Q: How does a binder grip a site made largely of loops and strands, where greasy side chains lie among polar amides and backbone groups? The target is alpha-tubulin N-acetyltransferase from Paraneoptera, and the binder is an 83-residue helical miniprotein.

Target: MEFNFNINNFFKDEITKVGSRLIPDNFTGDRREVQDCLSKVSYVLTILGEKSARAQGLQKVITSGEKLRNSDHIVYILIDPKGGSKGYGTVLGMLKMGLKHLYVFDTGGNNHEITTKCVLDFYVHESKQRMGLGKKLFEYMLKEEKTEPVHLAIDKPSPKFLSFLNKHYGLQNIIPQMNNFVVFEGFFTGRSFGEDAEENSKLYSSRISNINSTYGNRYKRFVK

Starting binder: NAWLNLQLEQFKINVKFLQNSAGWSDKKAKFTVKQLRKLKKRLVKEYEEDDDASDEVTKELKEALEQFEKAEEALRARGINLD

Predicted structure:
Amino acid sequence: MEFNFNINNFFKDEITKVGSRLIPDNFTGDRREVQDCLSKVSYVLTILGEKSARAQGLQKVITSGEKLRNSDHIVYILIDPKGGSKGYGTVLGMLKMGLKHLYVFDTGGNNHEITTKCVLDFYVHESKQRMGLGKKLFEYMLKEEKTEPVHLAIDKPSPKFLSFLNKHYGLQNIIPQMNNFVVFEGFFTGRSFGEDAEENSKLYSSRISNINSTYGNRYKRFVK
Amino acid sequence: NAWLNLQLEQFKINVKFLQNSAGWSDKKAKFTVKQLRKLKKRLVKEYEEDDDASDEVTKELKEALEQFEKAEEALRARGINLD
Repeated sequence: MEFNFNINNFFKDEITKVGSRLIPDNFTGDRREVQDCLSKVSYVLTILGEKSARAQGLQKVITSGEKLRNSDHIVYILIDPKGGSKGYGTVLGMLKMGLKHLYVFDTGGNNHEITTKCVLDFYVHESKQRMGLGKKLFEYMLKEEKTEPVHLAIDKPSPKFLSFLNKHYGLQNIIPQMNNFVVFEGFFTGRSFGEDAEENSKLYSSRISNINSTYGNRYKRFVK
Repeated sequence: NAWLNLQLEQFKINVKFLQNSAGWSDKKAKFTVKQLRKLKKRLVKEYEEDDDASDEVTKELKEALEQFEKAEEALRARGINLD
């Protein structure tokens, strides 16, 4: 995706972390240059959000410059610095993350009131090359966030994204939820959410096999 | 719609948990019913808007809604106020 300006002026690395300020941490400039950066990064995010919604068949965008500015979310932006006909670079994709306060149900049907890291939007340009760009972006996020794929909640994942998680990280068995998030078997394992989470972890082993067997068939249908 | 079908399966499974809720506290039962009512509203709305829903999926939804209604009635019979 090309723009009529040089994206390398704002995105100094192949992957750039952007928060609600819309200014990358490694950007420096005077007041005018900072305002230009904010405007341009906002525009890039808005175009990416429109392409992501279009690729998923959504009527409403998930991501825009305005939405990020009005949130506590984070977007990781993947670029090709040498891309484009003018050498302005190209934007290849984005991964939007946020902390959400959720009720997450375990395999025994008990709810846990927790704050957890969530994948909120994920889009990579539909290039024929498919040279592991999605995995590169996702693994950058995992390192930066100091987390594992199994410990993430996924906001209304597409079948394509669920297939990605299965292929690259072996995530297969969904724990049933009542919200628009998907979590996998192992979400509660190796973590502490206080006394209630620890107690539910002890109940977890006896019940999870039955639920995972039921969901395994439906999950396979969903991702096919 | 694959996402709607996954959510329907989640609804069905959680209704089965509710049907086996004899050992649950009133608080846990009330909260679970509240969450299932929210999911029910989303499912009903989205399936009404999905013109491509099969007769089989529509039947599954109707059956799941009936089972949820029966689970609510059983909880009321135990003296749990769901309203």

A: Each variant makes one change to the parent, the best binder so far. All structures and binding outcomes here are computed, not measured.

Q: Binder Q35, on helix 2, rests against target M178. What does Q35M do to predicted affinity?

A: Leaves it about unchanged, so the parent stays. Methionine also touches M178, suggesting either side chain can supply that contact, while binder F31 loses target F105.

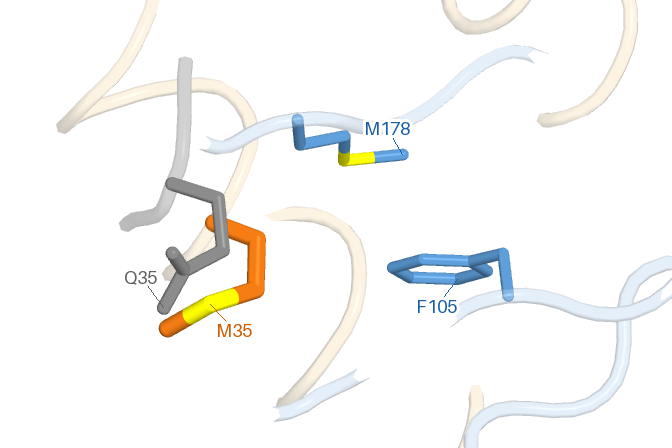
Q35M near target F105 and M178, with the old side chain gray, the new one orange and target residues blue. Throughout, dashed lines are the polar contacts of just the one model drawn; the text follows the consensus of the predictions, so the two can differ.

Q: Binder K28, on helix 2, hydrogen-bonds to target N110. Is K28S a predicted gain, loss, or wash?

A: A large loss, and the binder has no reliable placement. Serine is probably too short to reach N110.

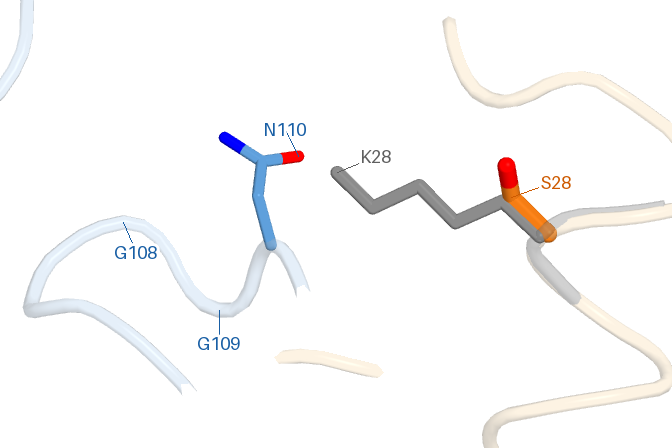
K28S laid onto the parent's pose, near target G108, G109 and N110.

Q: Binder A2, on helix 1, touches target F222. Does A2I reduce predicted affinity?

A: Yes, sharply. No dependable binding arrangement emerges, so crowding by the bulkier, branched isoleucine is only a guess.

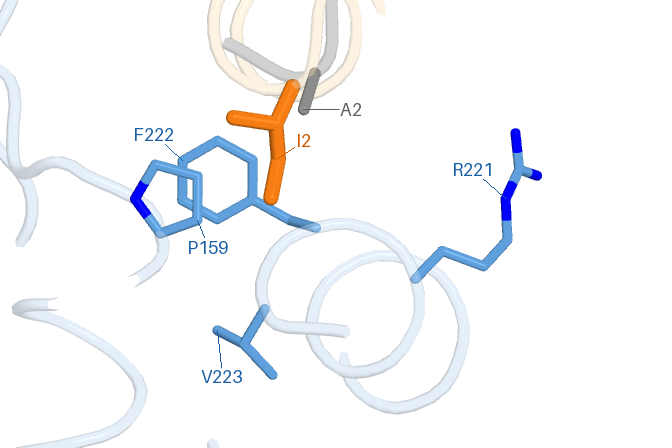
A2I laid onto the parent's pose, near target P159 and F222.

Q: Binder Q10, on helix 1, contacts target P176 and Q177 and hydrogen-bonds to the Q177 backbone. Does Q10L gain or lose modelled affinity?

A: It loses a great deal, and its placement becomes uncertain. Leucine cannot make that bond, and its shape may offer nothing in compensation.

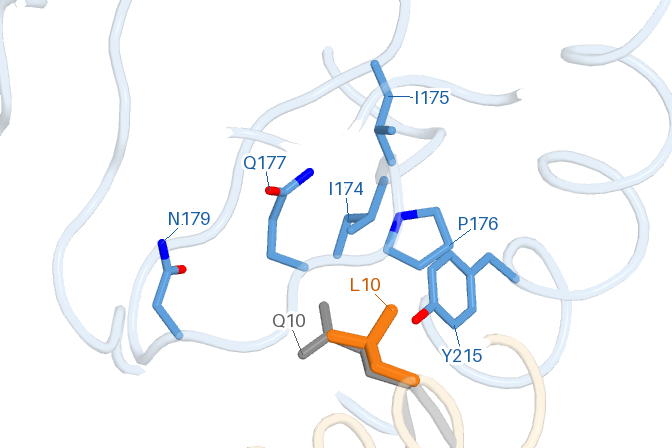
Q10L laid onto the parent's pose, near target P176 and Q177.

Q: Is Q10N, shortening that same glutamine, predicted to strengthen or weaken binding?

A: Strengthen it, and this becomes the parent. Asparagine keeps target P176 and the Q177 backbone bond, and hydrogen-bonds to target Y219. Binder E9 gains target Y219, F222 and a salt bridge with R221, while binder A2 and Q7 lose target F222 and N180, respectively. The shorter amide may seat the helix better.

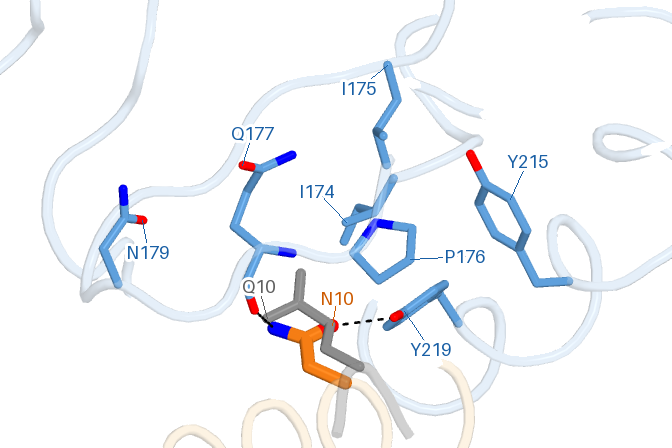
Q10N near target P176, Q177 and Y219.

Q: Binder W3, on helix 1, lies against target K156, P157, N180 and V182. Is W3E expected to strengthen or weaken binding?

A: Weaken it greatly, leaving no trustworthy pose. Glutamate probably cannot replace the ring's broad nonpolar surface.

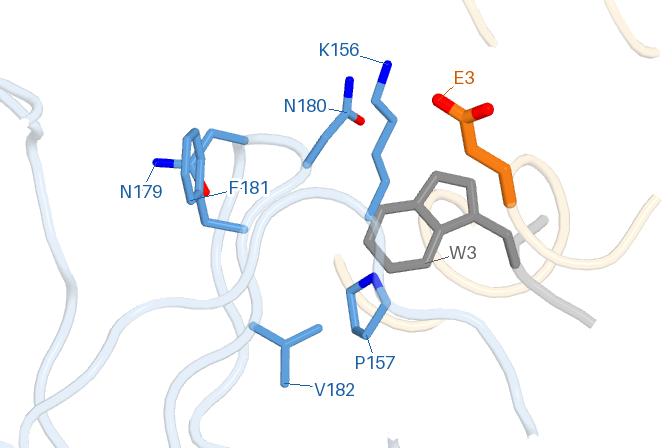
W3E near target K156, P157, N180 and V182.

Q: Binder F31, on helix 2, meets target Y103, F105 and N111. What does F31H do to computed affinity?

A: Lowers it steeply, and the binder cannot be placed with confidence. Histidine's smaller, more polar ring may suit this aromatic patch poorly.

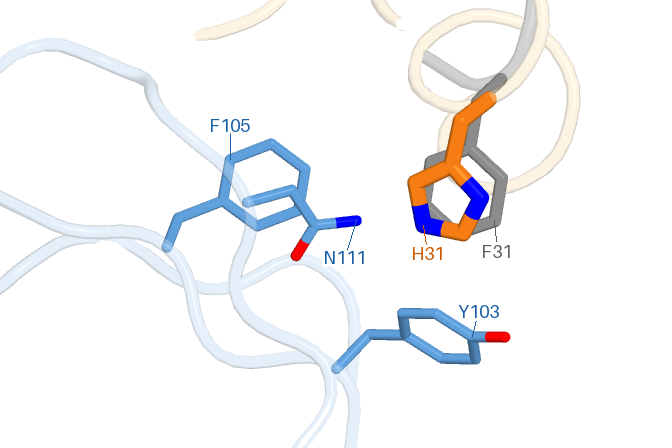
F31H near target Y103, F105 and N111.

Q: Binder F17, on helix 1, touches target I211 and Y215. Is F17R a predicted gain, loss, or wash?

A: A gain, carried forward alongside Q10N. The pose shifts, and arginine touches target G109 and hydrogen-bonds to the T107 backbone. Binder R42 gains a hydrogen bond to target N180, though binder A2 loses target P159 and binder W3 loses target P157 and V182. The new polar anchoring plausibly outweighs those losses.

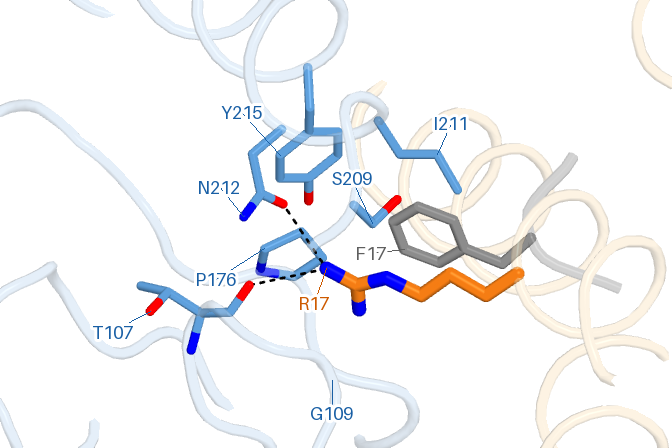
F17R near target T107, G109, I211 and Y215.

Q: Does R17Y, replacing the arginine that reaches target T107 and G109, reduce predicted affinity?

A: Yes, so arginine stays. In a shifted pose, tyrosine meets target R207 and I208, while binder W3 and F31 recover contacts. Packing there seems a poor trade for the backbone bond.

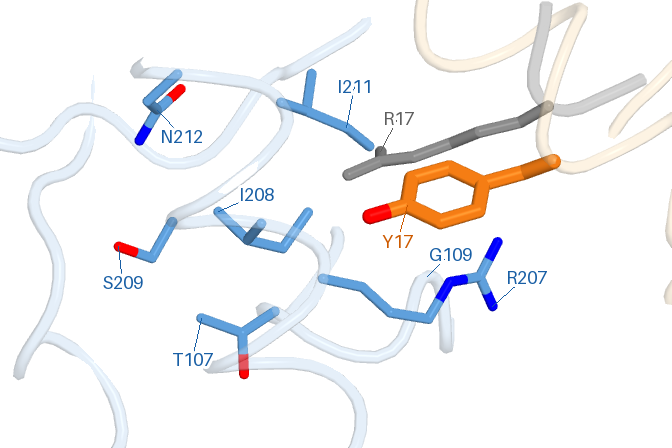
R17Y near target T107, G109, R207 and I208.

Q: Binder Q35 still touches target M178. In this parent, does Q35M gain or lose modelled affinity?

A: Neither, and it is not kept. The pose moves, but methionine simply preserves the M178 contact.

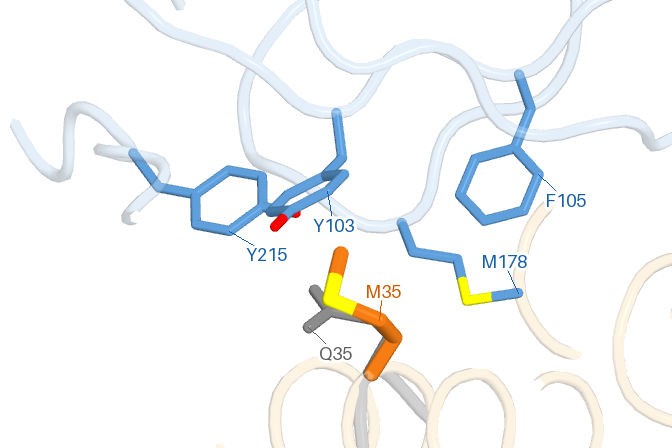
Q35M near target F105 and M178, with the parent laid onto the new pose.

Q: Binder F31 now contacts target Y103 and N111. Does F31L strengthen or weaken the predicted complex?

A: Weakens it greatly. Leucine retains only Y103, and binder R17 loses its bond to target T107, although binder E46 gains a salt bridge with target K156. Taken with F31H, this suggests the patch prefers a large nonpolar ring.

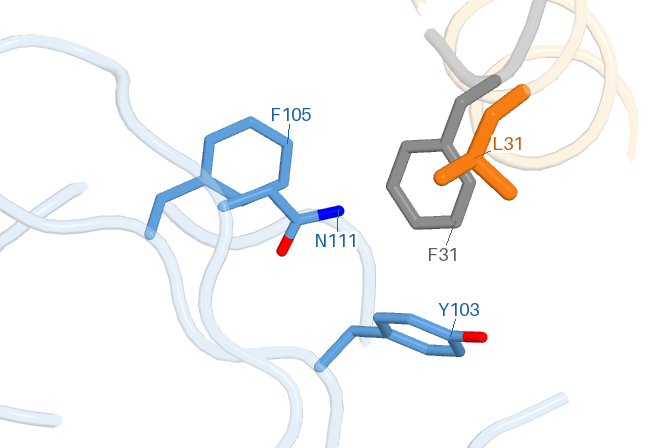
F31L near target Y103, F105 and N111.

Q: Binder N14, on helix 1, touches target M178. Is N14H predicted to strengthen or weaken binding?

A: Strengthen it, giving a new parent. Histidine contacts target F105, P176 and M178 and hydrogen-bonds to the P176 backbone. As the pose shifts, binder W3 regains target P157 and V182, binder Q7 bonds to the target N179 backbone, and binder R42 loses its bond to target N180. A ring that both packs and hydrogen-bonds seems well matched to this mixed surface.

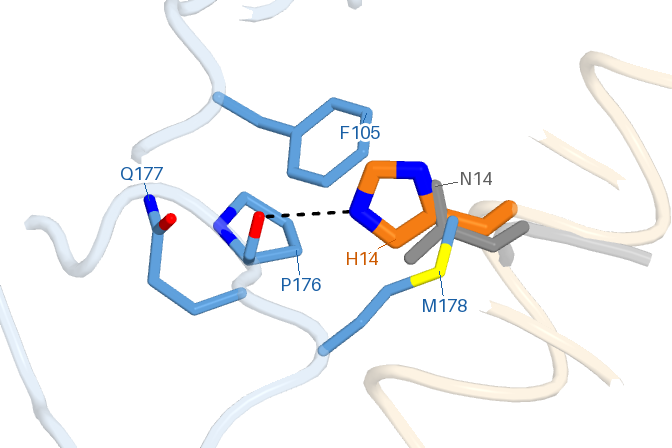
N14H near target F105, P176 and M178.

Q: Binder L6, on helix 1, now rests on target I174. What does L6M do to predicted affinity?

A: Leaves it about the same, so leucine stays. Methionine also meets I174, apparently an equivalent greasy contact.

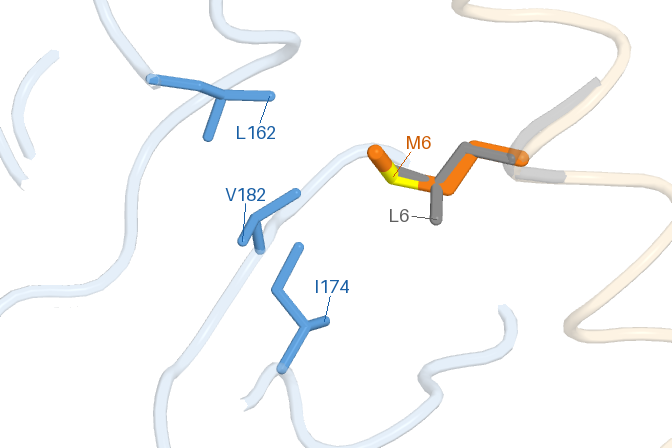
L6M near target L162, I174 and V182.

Q: Binder Q35 now touches both target F105 and M178. Is Q35M a computed gain, loss, or wash here?

A: A wash, and glutamine remains. Methionine keeps M178 but not F105, suggesting the latter contact matters little from this position.

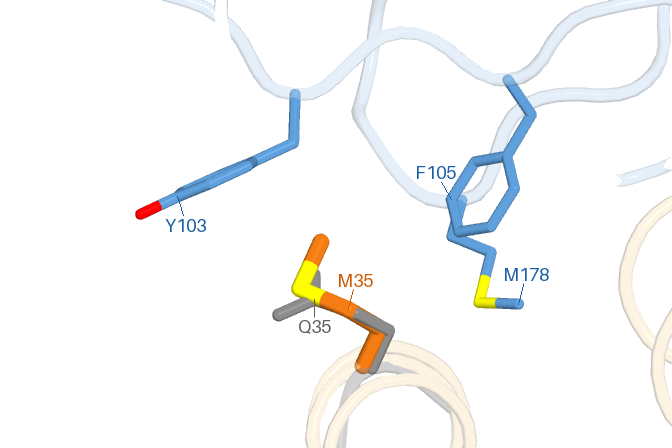
Q35M near target Y103, F105 and M178.

Q: Binder W3 again spans target K156, P157, N180 and V182. Does W3E reduce this parent's predicted affinity?

A: Yes, by a wide margin. Glutamate touches only K156. An opposite charge nearby apparently cannot repay the lost packing.

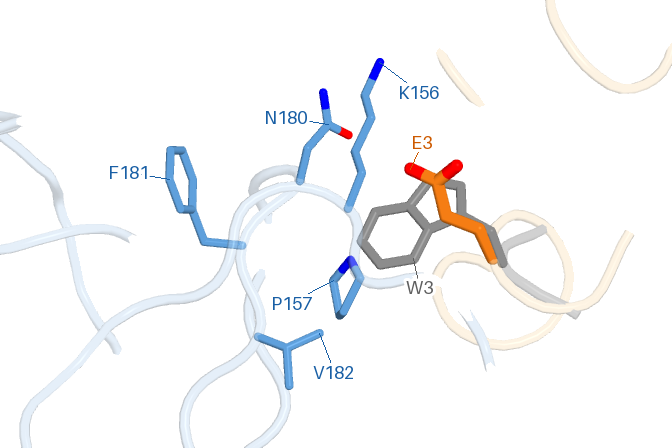
W3E near target K156, P157, N180 and V182.

Q: Binder H14 meets target F105, P176 and M178 and bonds to the P176 backbone. Does H14M gain or lose modelled affinity?

A: It loses affinity. Methionine touches the same residues without the hydrogen bond. Binder Q7 also loses its bond to target N179, and binder R17 loses target G109. Histidine's bond may help position the whole helix.

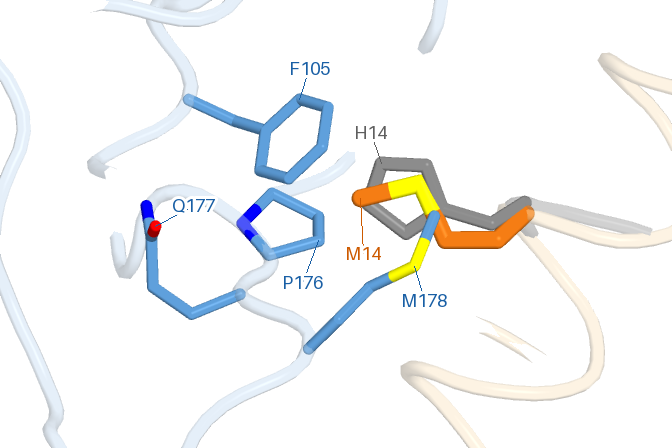
H14M near target F105, P176 and M178, with the parent laid onto the new pose.

Q: Binder N10 touches target P176 and bonds to the Q177 backbone. Does N10W strengthen or weaken the predicted complex?

A: Neither, so asparagine stays. Tryptophan gives up the bond but spreads across target I174, P176, Q177 and V182. Broader packing may compensate in a way that leucine, in the starting binder, does not.

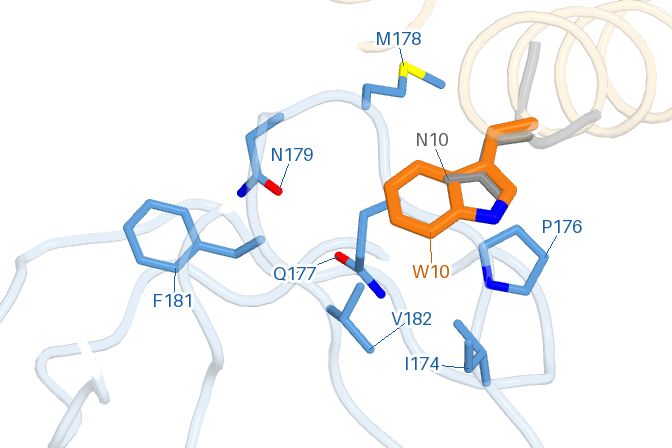
N10W near target I174, P176, Q177 and V182.

Q: Which design comes out best overall?

A: The one carrying Q10N, F17R and N14H. It is predicted to bind far better than the start, with a confidently modelled interface.

Its sequence: NAWLNLQLENFKIHVKRLQNSAGWSDKKAKFTVKQLRKLKKRLVKEYEEDDDASDEVTKELKEALEQFEKAEEALRARGINLD

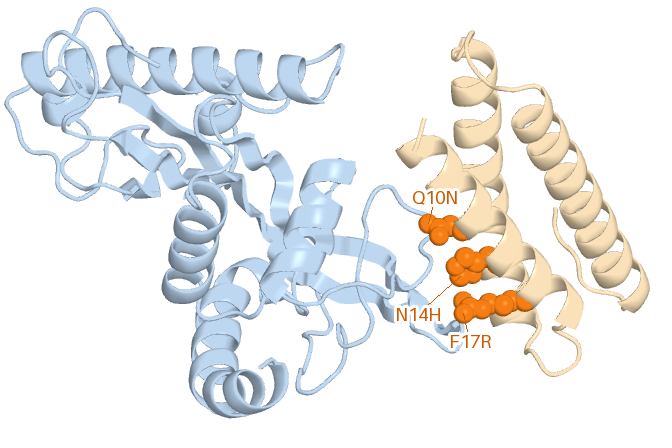
The whole final complex, with the target pale blue, the binder pale orange and the changed side chains as orange spheres.

Q: What does this target want from a binder?

A: The predictions favor hydrogen bonds to the target's loop backbone, supported by aromatic packing. On binder helix 1, that means asparagine at 10 for target Q177, histidine at 14 for target P176 and arginine at 17 for target T107. Tryptophan is a comparable alternative at 10.

They also favor keeping binder W3 against target K156, P157, N180 and V182, binder F31 against target Y103, F105 and N111, and binder K28 within reach of target N110. Binder Q35, L36 and L39 surround target M178, though 36 and 39 are untested. Methionine is tolerated at binder positions 6 and 35 without predicted benefit.

In the binder, the predictions argue against isoleucine at 2, glutamate at 3, leucine at 10, serine at 28, and histidine or leucine at 31, and against trading the backbone bonds from 14 and 17 for packing alone.